A cysteine, set in a loop between a phenylalanine and a proline, marks the site on peptidyl-prolyl cis-trans isomerase C for which this 86-residue minibinder was designed. All structures and outcomes described here were computed by a predictive model, not measured.

Target: MTSVNASHILVKTEKEALDILHQIVAKEITFEDAARKYSFCPSKRQGGSLGNFGKGMMVQEFEEACFSDKNKVGDVVGPIKTQFGFHLIKINSRN

Starting binder: DEEEEGRFRLVRRRFYDEELGEEISIEIMIDLEEMPAMFMFRRRGRWRAMMASNLRAILEALRKSRILRRRTFERLKRIIEEILRQ

Each trial altered the binder and was compared with the incumbent, the best design up to that point.

The first trial made the changes Arg7→Lys/Phe8→Trp. Arg7, in a loop, had hydrogen-bonded to the backbone of target Gln83, while Phe8, on the second strand, lay against target Phe40 and Phe84. Predicted binding was improved, and the variant became the incumbent. Lys7 only grazed Gln83, but Trp8 kept both aromatic partners, and binder Met38 gained contact with target His8. The broader indole may have covered the phenylalanines better, although the two changes were not tested apart.

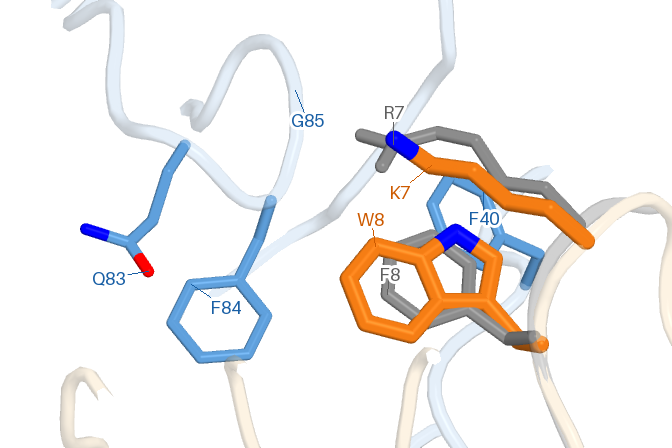
Arg7→Lys/Phe8→Trp near target Phe40, Gln83 and Phe84, with old side chains gray, new ones orange and target residues blue, as in all close-ups. Each close-up shows one of several predicted models, with close polar atoms joined by dashes; the description keeps to bonds found in a majority of the models.

Trp8→Phe/Met29→Trp came next, restoring the smaller ring beside target Phe40 and Phe84 and replacing a third-strand methionine that touched target Phe40 and Pro42. Predicted affinity decreased sharply. Phe8 held the same partners, but Trp29 reached only Pro42, and the salt bridge from binder Glu5 to target Lys12 was lost. A rigid indole may have fitted poorly where a flexible chain had lain.

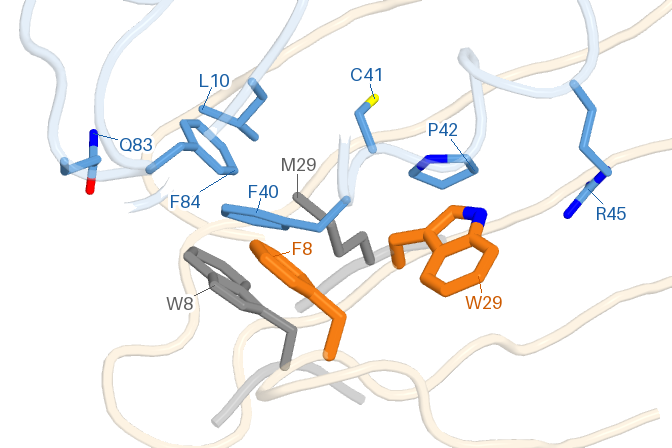
Trp8→Phe/Met29→Trp near target Phe40, Pro42 and Phe84.

Pro36→Leu/Met38→Tyr altered the fourth strand, where Pro36 rested on target Gln83 and Phe84, and Met38 on target His8 and Cys41. The variant was expected to be a much weaker binder. It could not be placed reliably on the target, so its contacts were unknown. Both replacements were bulkier and may have crowded a close-fitting surface.

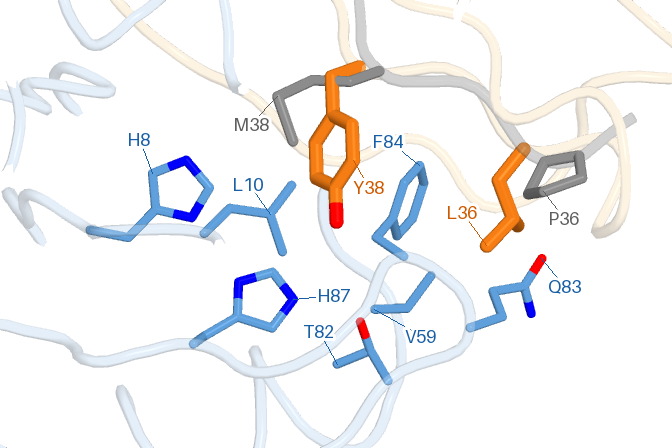
Pro36→Leu/Met38→Tyr laid onto the incumbent's pose, near target His8, Gln83 and Phe84.

In Pro36→Glu/Ile67→Met, the same proline was replaced together with a loop isoleucine that just brushed target Met57. Predicted binding was greatly reduced, again without a dependable arrangement of the complex. A carboxylate would be a poor substitute for a nonpolar ring against target Phe84, though Met67 may also have contributed.

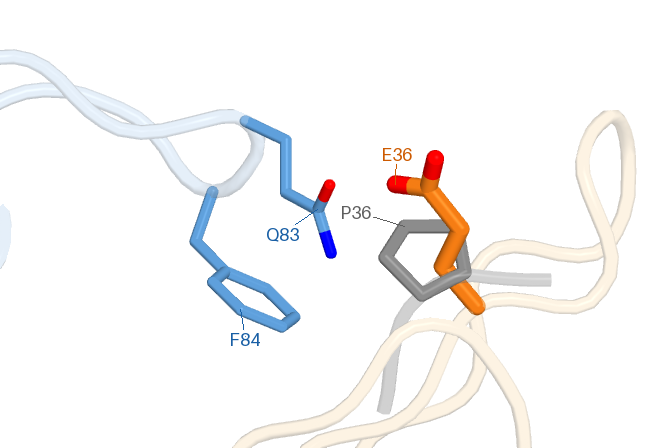
Pro36→Glu beside target Gln83 and Phe84.

Glu27→Trp/Ala52→Tyr/Ile67→Trp introduced three aromatic residues. Glu27, on the third strand, had touched target Pro42 and formed a salt bridge with target Arg45. Ala52, on the fifth strand, had only skimmed target Val59 and Phe84, as Ile67 had Met57. Predicted affinity decreased. Tyr52 hydrogen-bonded to the backbone of target Gly56, and both it and Trp67 settled against Met57. Trp27 kept Pro42 but could not pair with Arg45, and binder Met29 lost Pro42. The added contacts apparently did not repay these losses.

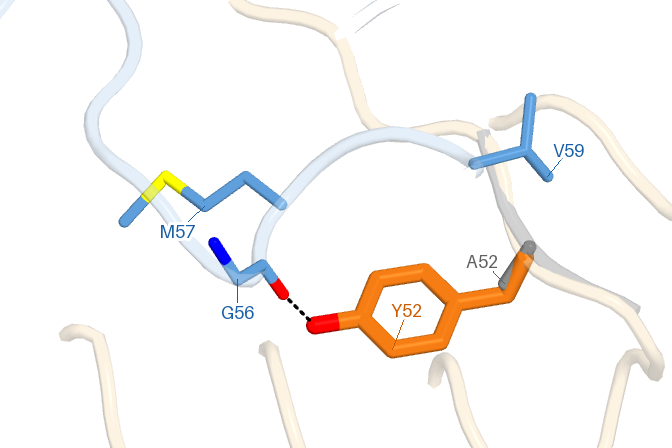
Ala52→Tyr near target Gly56, Met57 and Val59.

The next trial, Gly6→Leu/Pro36→Arg, changed a loop glycine at the fringe of target Lys12 and the proline that lay on target Gln83 and Phe84. It was predicted to diminish binding severely, and no trustworthy pose emerged. Nonpolar, acidic and basic replacements for Pro36 had now fared alike, suggesting that its compact ring or backbone constraint mattered, although each had come with a second change.

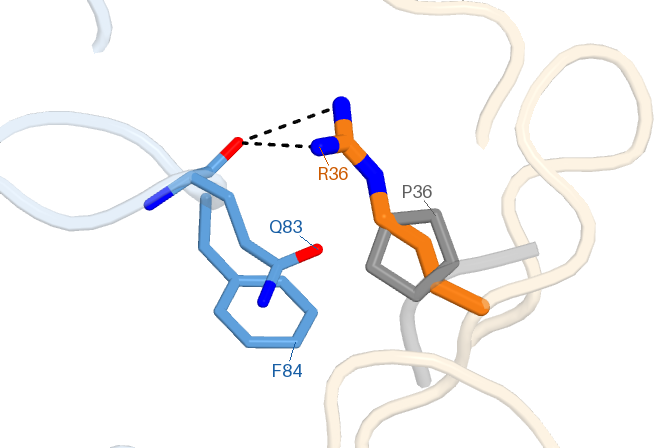
Pro36→Arg beside target Gln83 and Phe84.

Met29→Val/Ser53→Asn shortened the side chain lying on target Phe40 and Pro42 and enlarged a loop serine in marginal contact with target Val59 and Gln83. Predicted binding fell steeply, and the binder's position became uncertain. Valine may have been too short to span the patch. Together with the tryptophan variant, this hinted that position 29 needed both reach and flexibility.

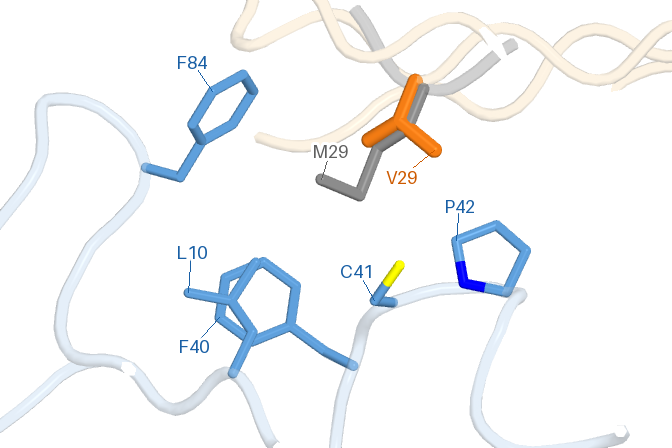
Met29→Val near target Phe40, Cys41, Pro42 and Phe84.

Arg12→Lys/Trp47→Asp/Ala52→Gly followed. Binder Arg12, on the second strand, sat near the like charge of target Arg45, the loop residue Trp47 leaned on target Gln46, and Ala52 lightly touched target Val59 and Phe84. Predicted affinity increased, and all three changes passed into the new incumbent. Lys12 still faced Arg45 and Gly52 remained peripheral, but Asp47 hydrogen-bonded to target Ser49. Binder Arg42 now lay against Gln46, while binder Met40 gained target Cys41 and binder Met51 gained Val59. Removing bulk may have let the binder seat more closely, though no single change could be credited.

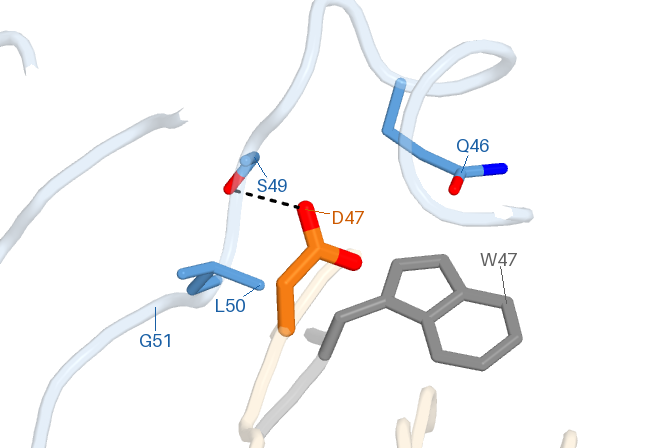
Trp47→Asp near target Gln46, Ser49 and Leu50.

Glu27→Phe/Met51→Gly replaced the partner of target Arg45 and a fifth-strand methionine. The backbone of Met51 had hydrogen-bonded to those of target Met57 and Val59, and its side chain lay among target Met58, Val59, Phe62, Phe84 and His87. A far weaker binder was expected, and the model found no convincing way to dock it. Glycine would have emptied this largely hydrophobic pocket just as phenylalanine removed the salt bridge, and either loss could have been costly.

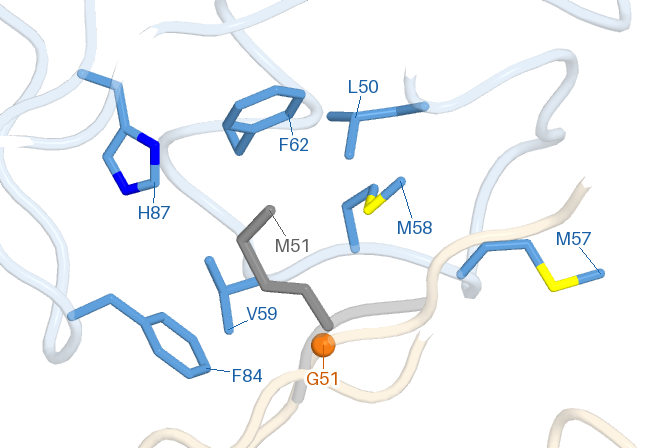
Met51→Gly laid onto the incumbent's pose, among target Met58, Val59, Phe62, Phe84 and His87.

Met51→Val/Ser65→Ala put a branched hydrophobic residue at the same pocket and trimmed a helix serine that touched target Met57. Predicted binding was again greatly reduced, with the pose unresolved. If position 51 was responsible, hydrophobicity alone was insufficient: valine, like glycine, lacked the length to reach where methionine had.

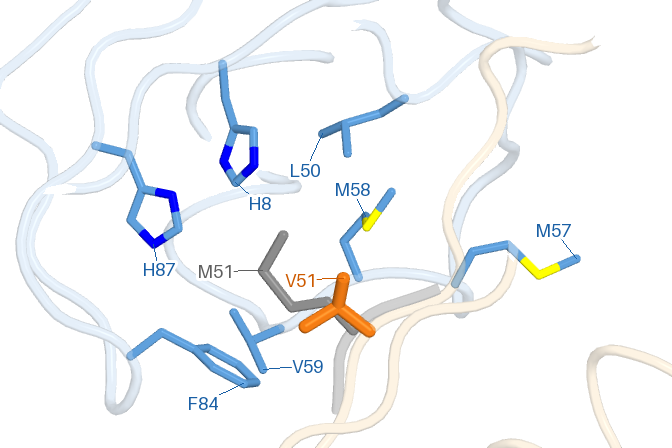
Met51→Val laid onto the incumbent's pose, near target Met58, Val59, Phe84 and His87.

In Met40→Leu/Asp47→Trp, the first change affected a fourth-strand residue lying across target Cys41, Pro42 and Ser43, and the second replaced the aspartate bonded to target Ser49. The pair was predicted to diminish binding. Trp47 touched target Gln46, Ser49 and Leu50 and hydrogen-bonded to Ser49, but Leu40 lost Cys41 and binder Arg42 no longer rested on Gln46. The indole may have made its contacts at the expense of its neighbors' fit.

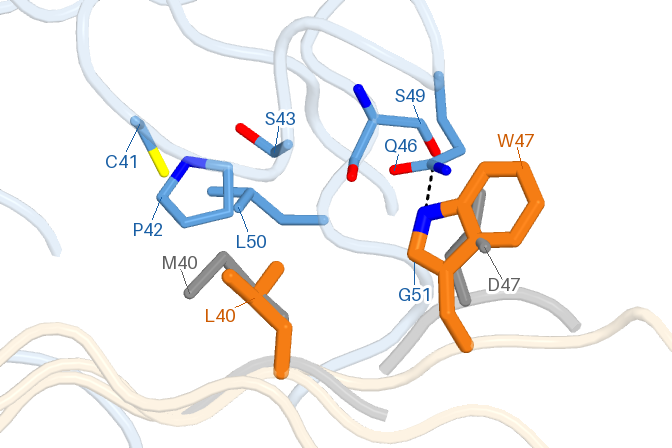
Met40→Leu/Asp47→Trp near target Cys41, Pro42, Gln46 and Ser49.

Lys12→Arg/Leu55→Ala restored the arginine near target Arg45 and shortened a helix residue that had no persistent contact with the target. Predicted binding was improved, making this variant the incumbent. Arg12 still faced a like charge and Ala55 remained off the interface, but binder Asp47 gained a backbone hydrogen bond with the backbone of target Asn52. Contacts at the changed positions did not explain the gain, which may have arisen from a small adjustment of the fold.

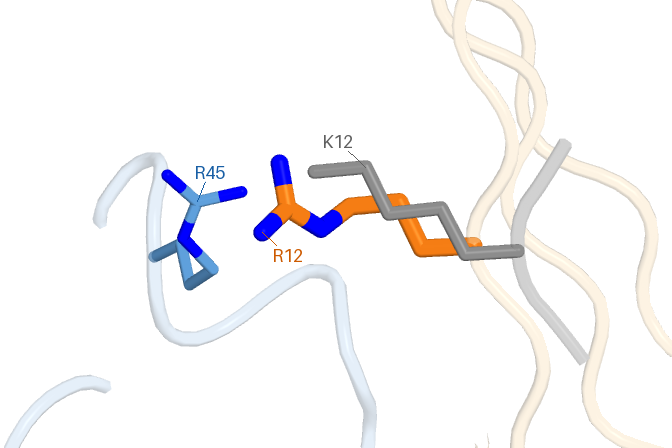
Lys12→Arg beside target Arg45.

Ala37→Gly/Arg42→Ile returned to the fourth strand. Ala37 only grazed target Phe84, whereas Arg42 lay along target Gln46 and hydrogen-bonded both to it and to the backbone of target Ser49. Predicted affinity dropped sharply, and no reliable complex was obtained. An isoleucine side chain could not supply those bonds, and glycine may also have loosened the strand.

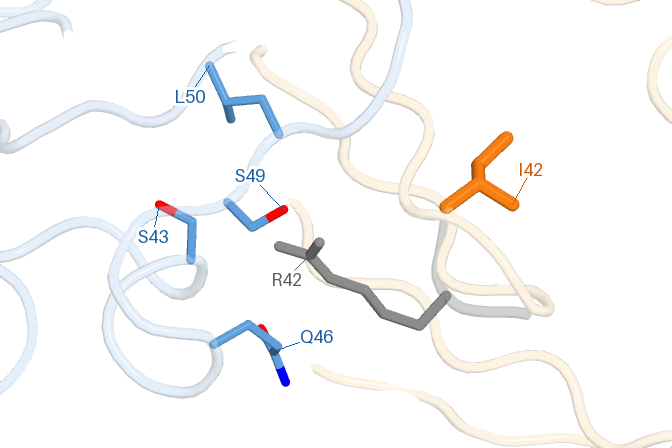
Arg42→Ile laid onto the incumbent's pose, near target Gln46, Ser49 and Leu50.

Arg12→Lys/Arg48→Glu/Ser53→Gln combined the exchange beside target Arg45 with two others. Arg48, on the fifth strand, skimmed target Leu50, Gly51 and Asn52, and Ser53 by now hydrogen-bonded to target Gln83. The variant was expected to bind much more weakly. Glu48 stayed peripheral, Gln53 lost the hydrogen bond, and binder Arg42 lost its bond to target Ser49. Binder Met29 and Met40 also parted from target Leu10 and Cys41, respectively. Since an earlier incumbent had carried Lys12, the charge reversal at 48 or the longer side chain at 53 seemed the likelier cause.

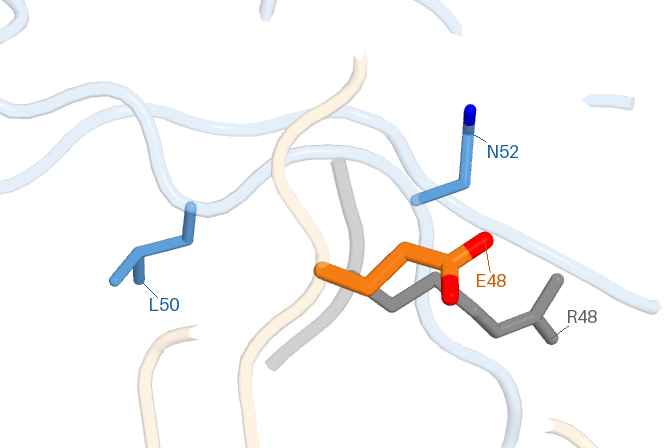
Arg48→Glu near target Leu50 and Asn52.

Glu27→Arg/Arg42→Ile altered the salt bridge to target Arg45 along with the arginine bonded to target Gln46 and Ser49. Predicted binding was severely reduced, leaving the binder without a credible pose. Arg27 would have set a positive charge against Arg45, near binder Arg12. However, Ile42 had already appeared in a similarly weak prediction, so the cost of this repulsion could not be separated out.

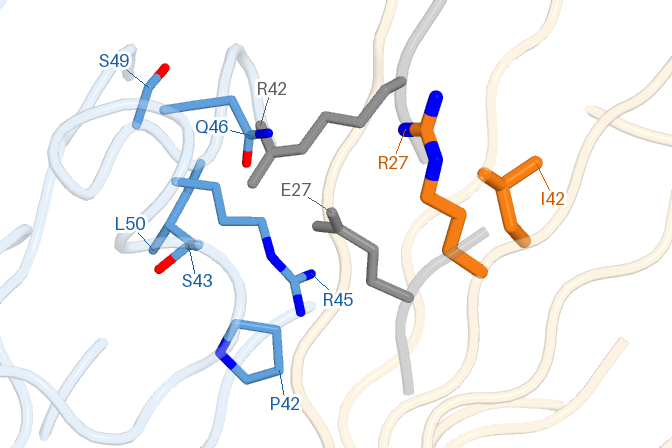
Glu27→Arg/Arg42→Ile near target Arg45, Gln46 and Ser49.

Leu10→Gln/Ala37→Leu made a second-strand contact with target Pro42 polar and enlarged the alanine at the edge of target Phe84. Predicted affinity decreased greatly. Gln10 still touched Pro42 and Leu37 still only brushed Phe84. Binder Arg48 gained a hydrogen bond to the backbone of target Asn52, while binder Glu5 and Met51 drew away from target Lys12 and Val59. An amide may have suited the proline ring poorly, but these modest shifts did not fully explain so large a decline.

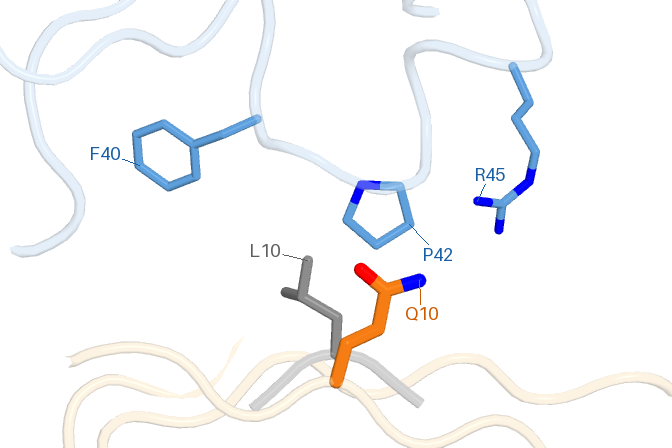
Leu10→Gln near target Phe40, Pro42 and Arg45.

Trp8→Tyr/Asp47→Trp changed the ring lying on target Phe40 and Phe84 and the aspartate whose backbone bonded to target Asn52. The changes were predicted to diminish binding strongly. Tyr8 retained both phenylalanines, whereas Trp47 touched target Gln46 without the Asn52 bond. Binder Glu5, Leu10 and Met29 lost close contact with target Lys12, Pro42 and Leu10, respectively. The smaller ring, the bulkier loop or both may have shifted the sheet.

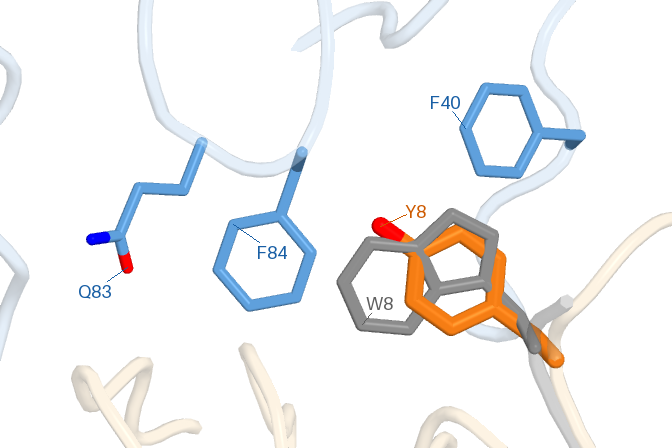
Trp8→Tyr near target Phe40, Gln83 and Phe84.

The best design overall was therefore the incumbent established by Lys12→Arg/Leu55→Ala. It differed from the start by Arg7→Lys/Phe8→Trp/Trp47→Asp/Ala52→Gly/Leu55→Ala, its interface was modelled with confidence, and it was expected to be a far stronger binder.

Final binder: DEEEEGKWRLVRRRFYDEELGEEISIEIMIDLEEMPAMFMFRRRGRDRAMMGSNARAILEALRKSRILRRRTFERLKRIIEEILRQ

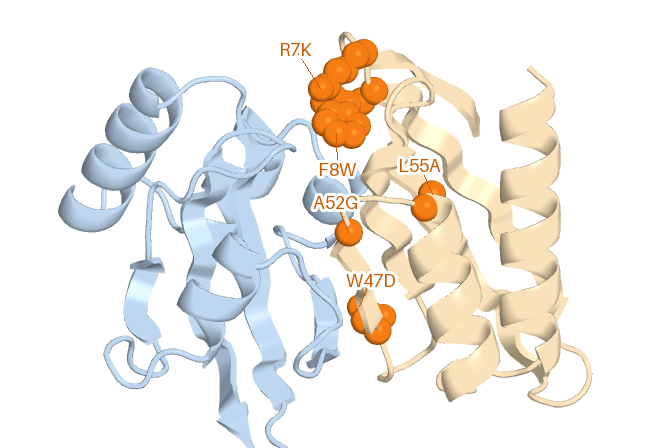
The final complex, with the target pale blue, the binder pale orange and side chains that differ from the start shown as orange spheres.

Because the changes came in groups, the preferences of individual positions remained inferences. The predictions favored a long, flexible hydrophobic residue at binder position 51, filling the pocket of target Met58, Val59, Phe62, Phe84 and His87, with backbone hydrogen bonds from positions 47, 49 and 51 securing that edge. Over target Phe40, Cys41, Pro42 and Phe84, they favored a nonpolar surface: tryptophan at binder position 8, leucine at 10, proline at 36, and methionines at 29, 38 and 40.

Around this core, the favored polar partners were binder Glu5 for target Lys12, Glu27 for target Arg45, Arg42 for target Gln46 and Ser49, and a small serine at 53 for target Gln83. Aspartate was preferred to tryptophan at 47. The predictions argued against shortening Met51 or Met29, replacing Pro36, giving up these polar partners, or adding bulky aromatics merely to touch more of the target.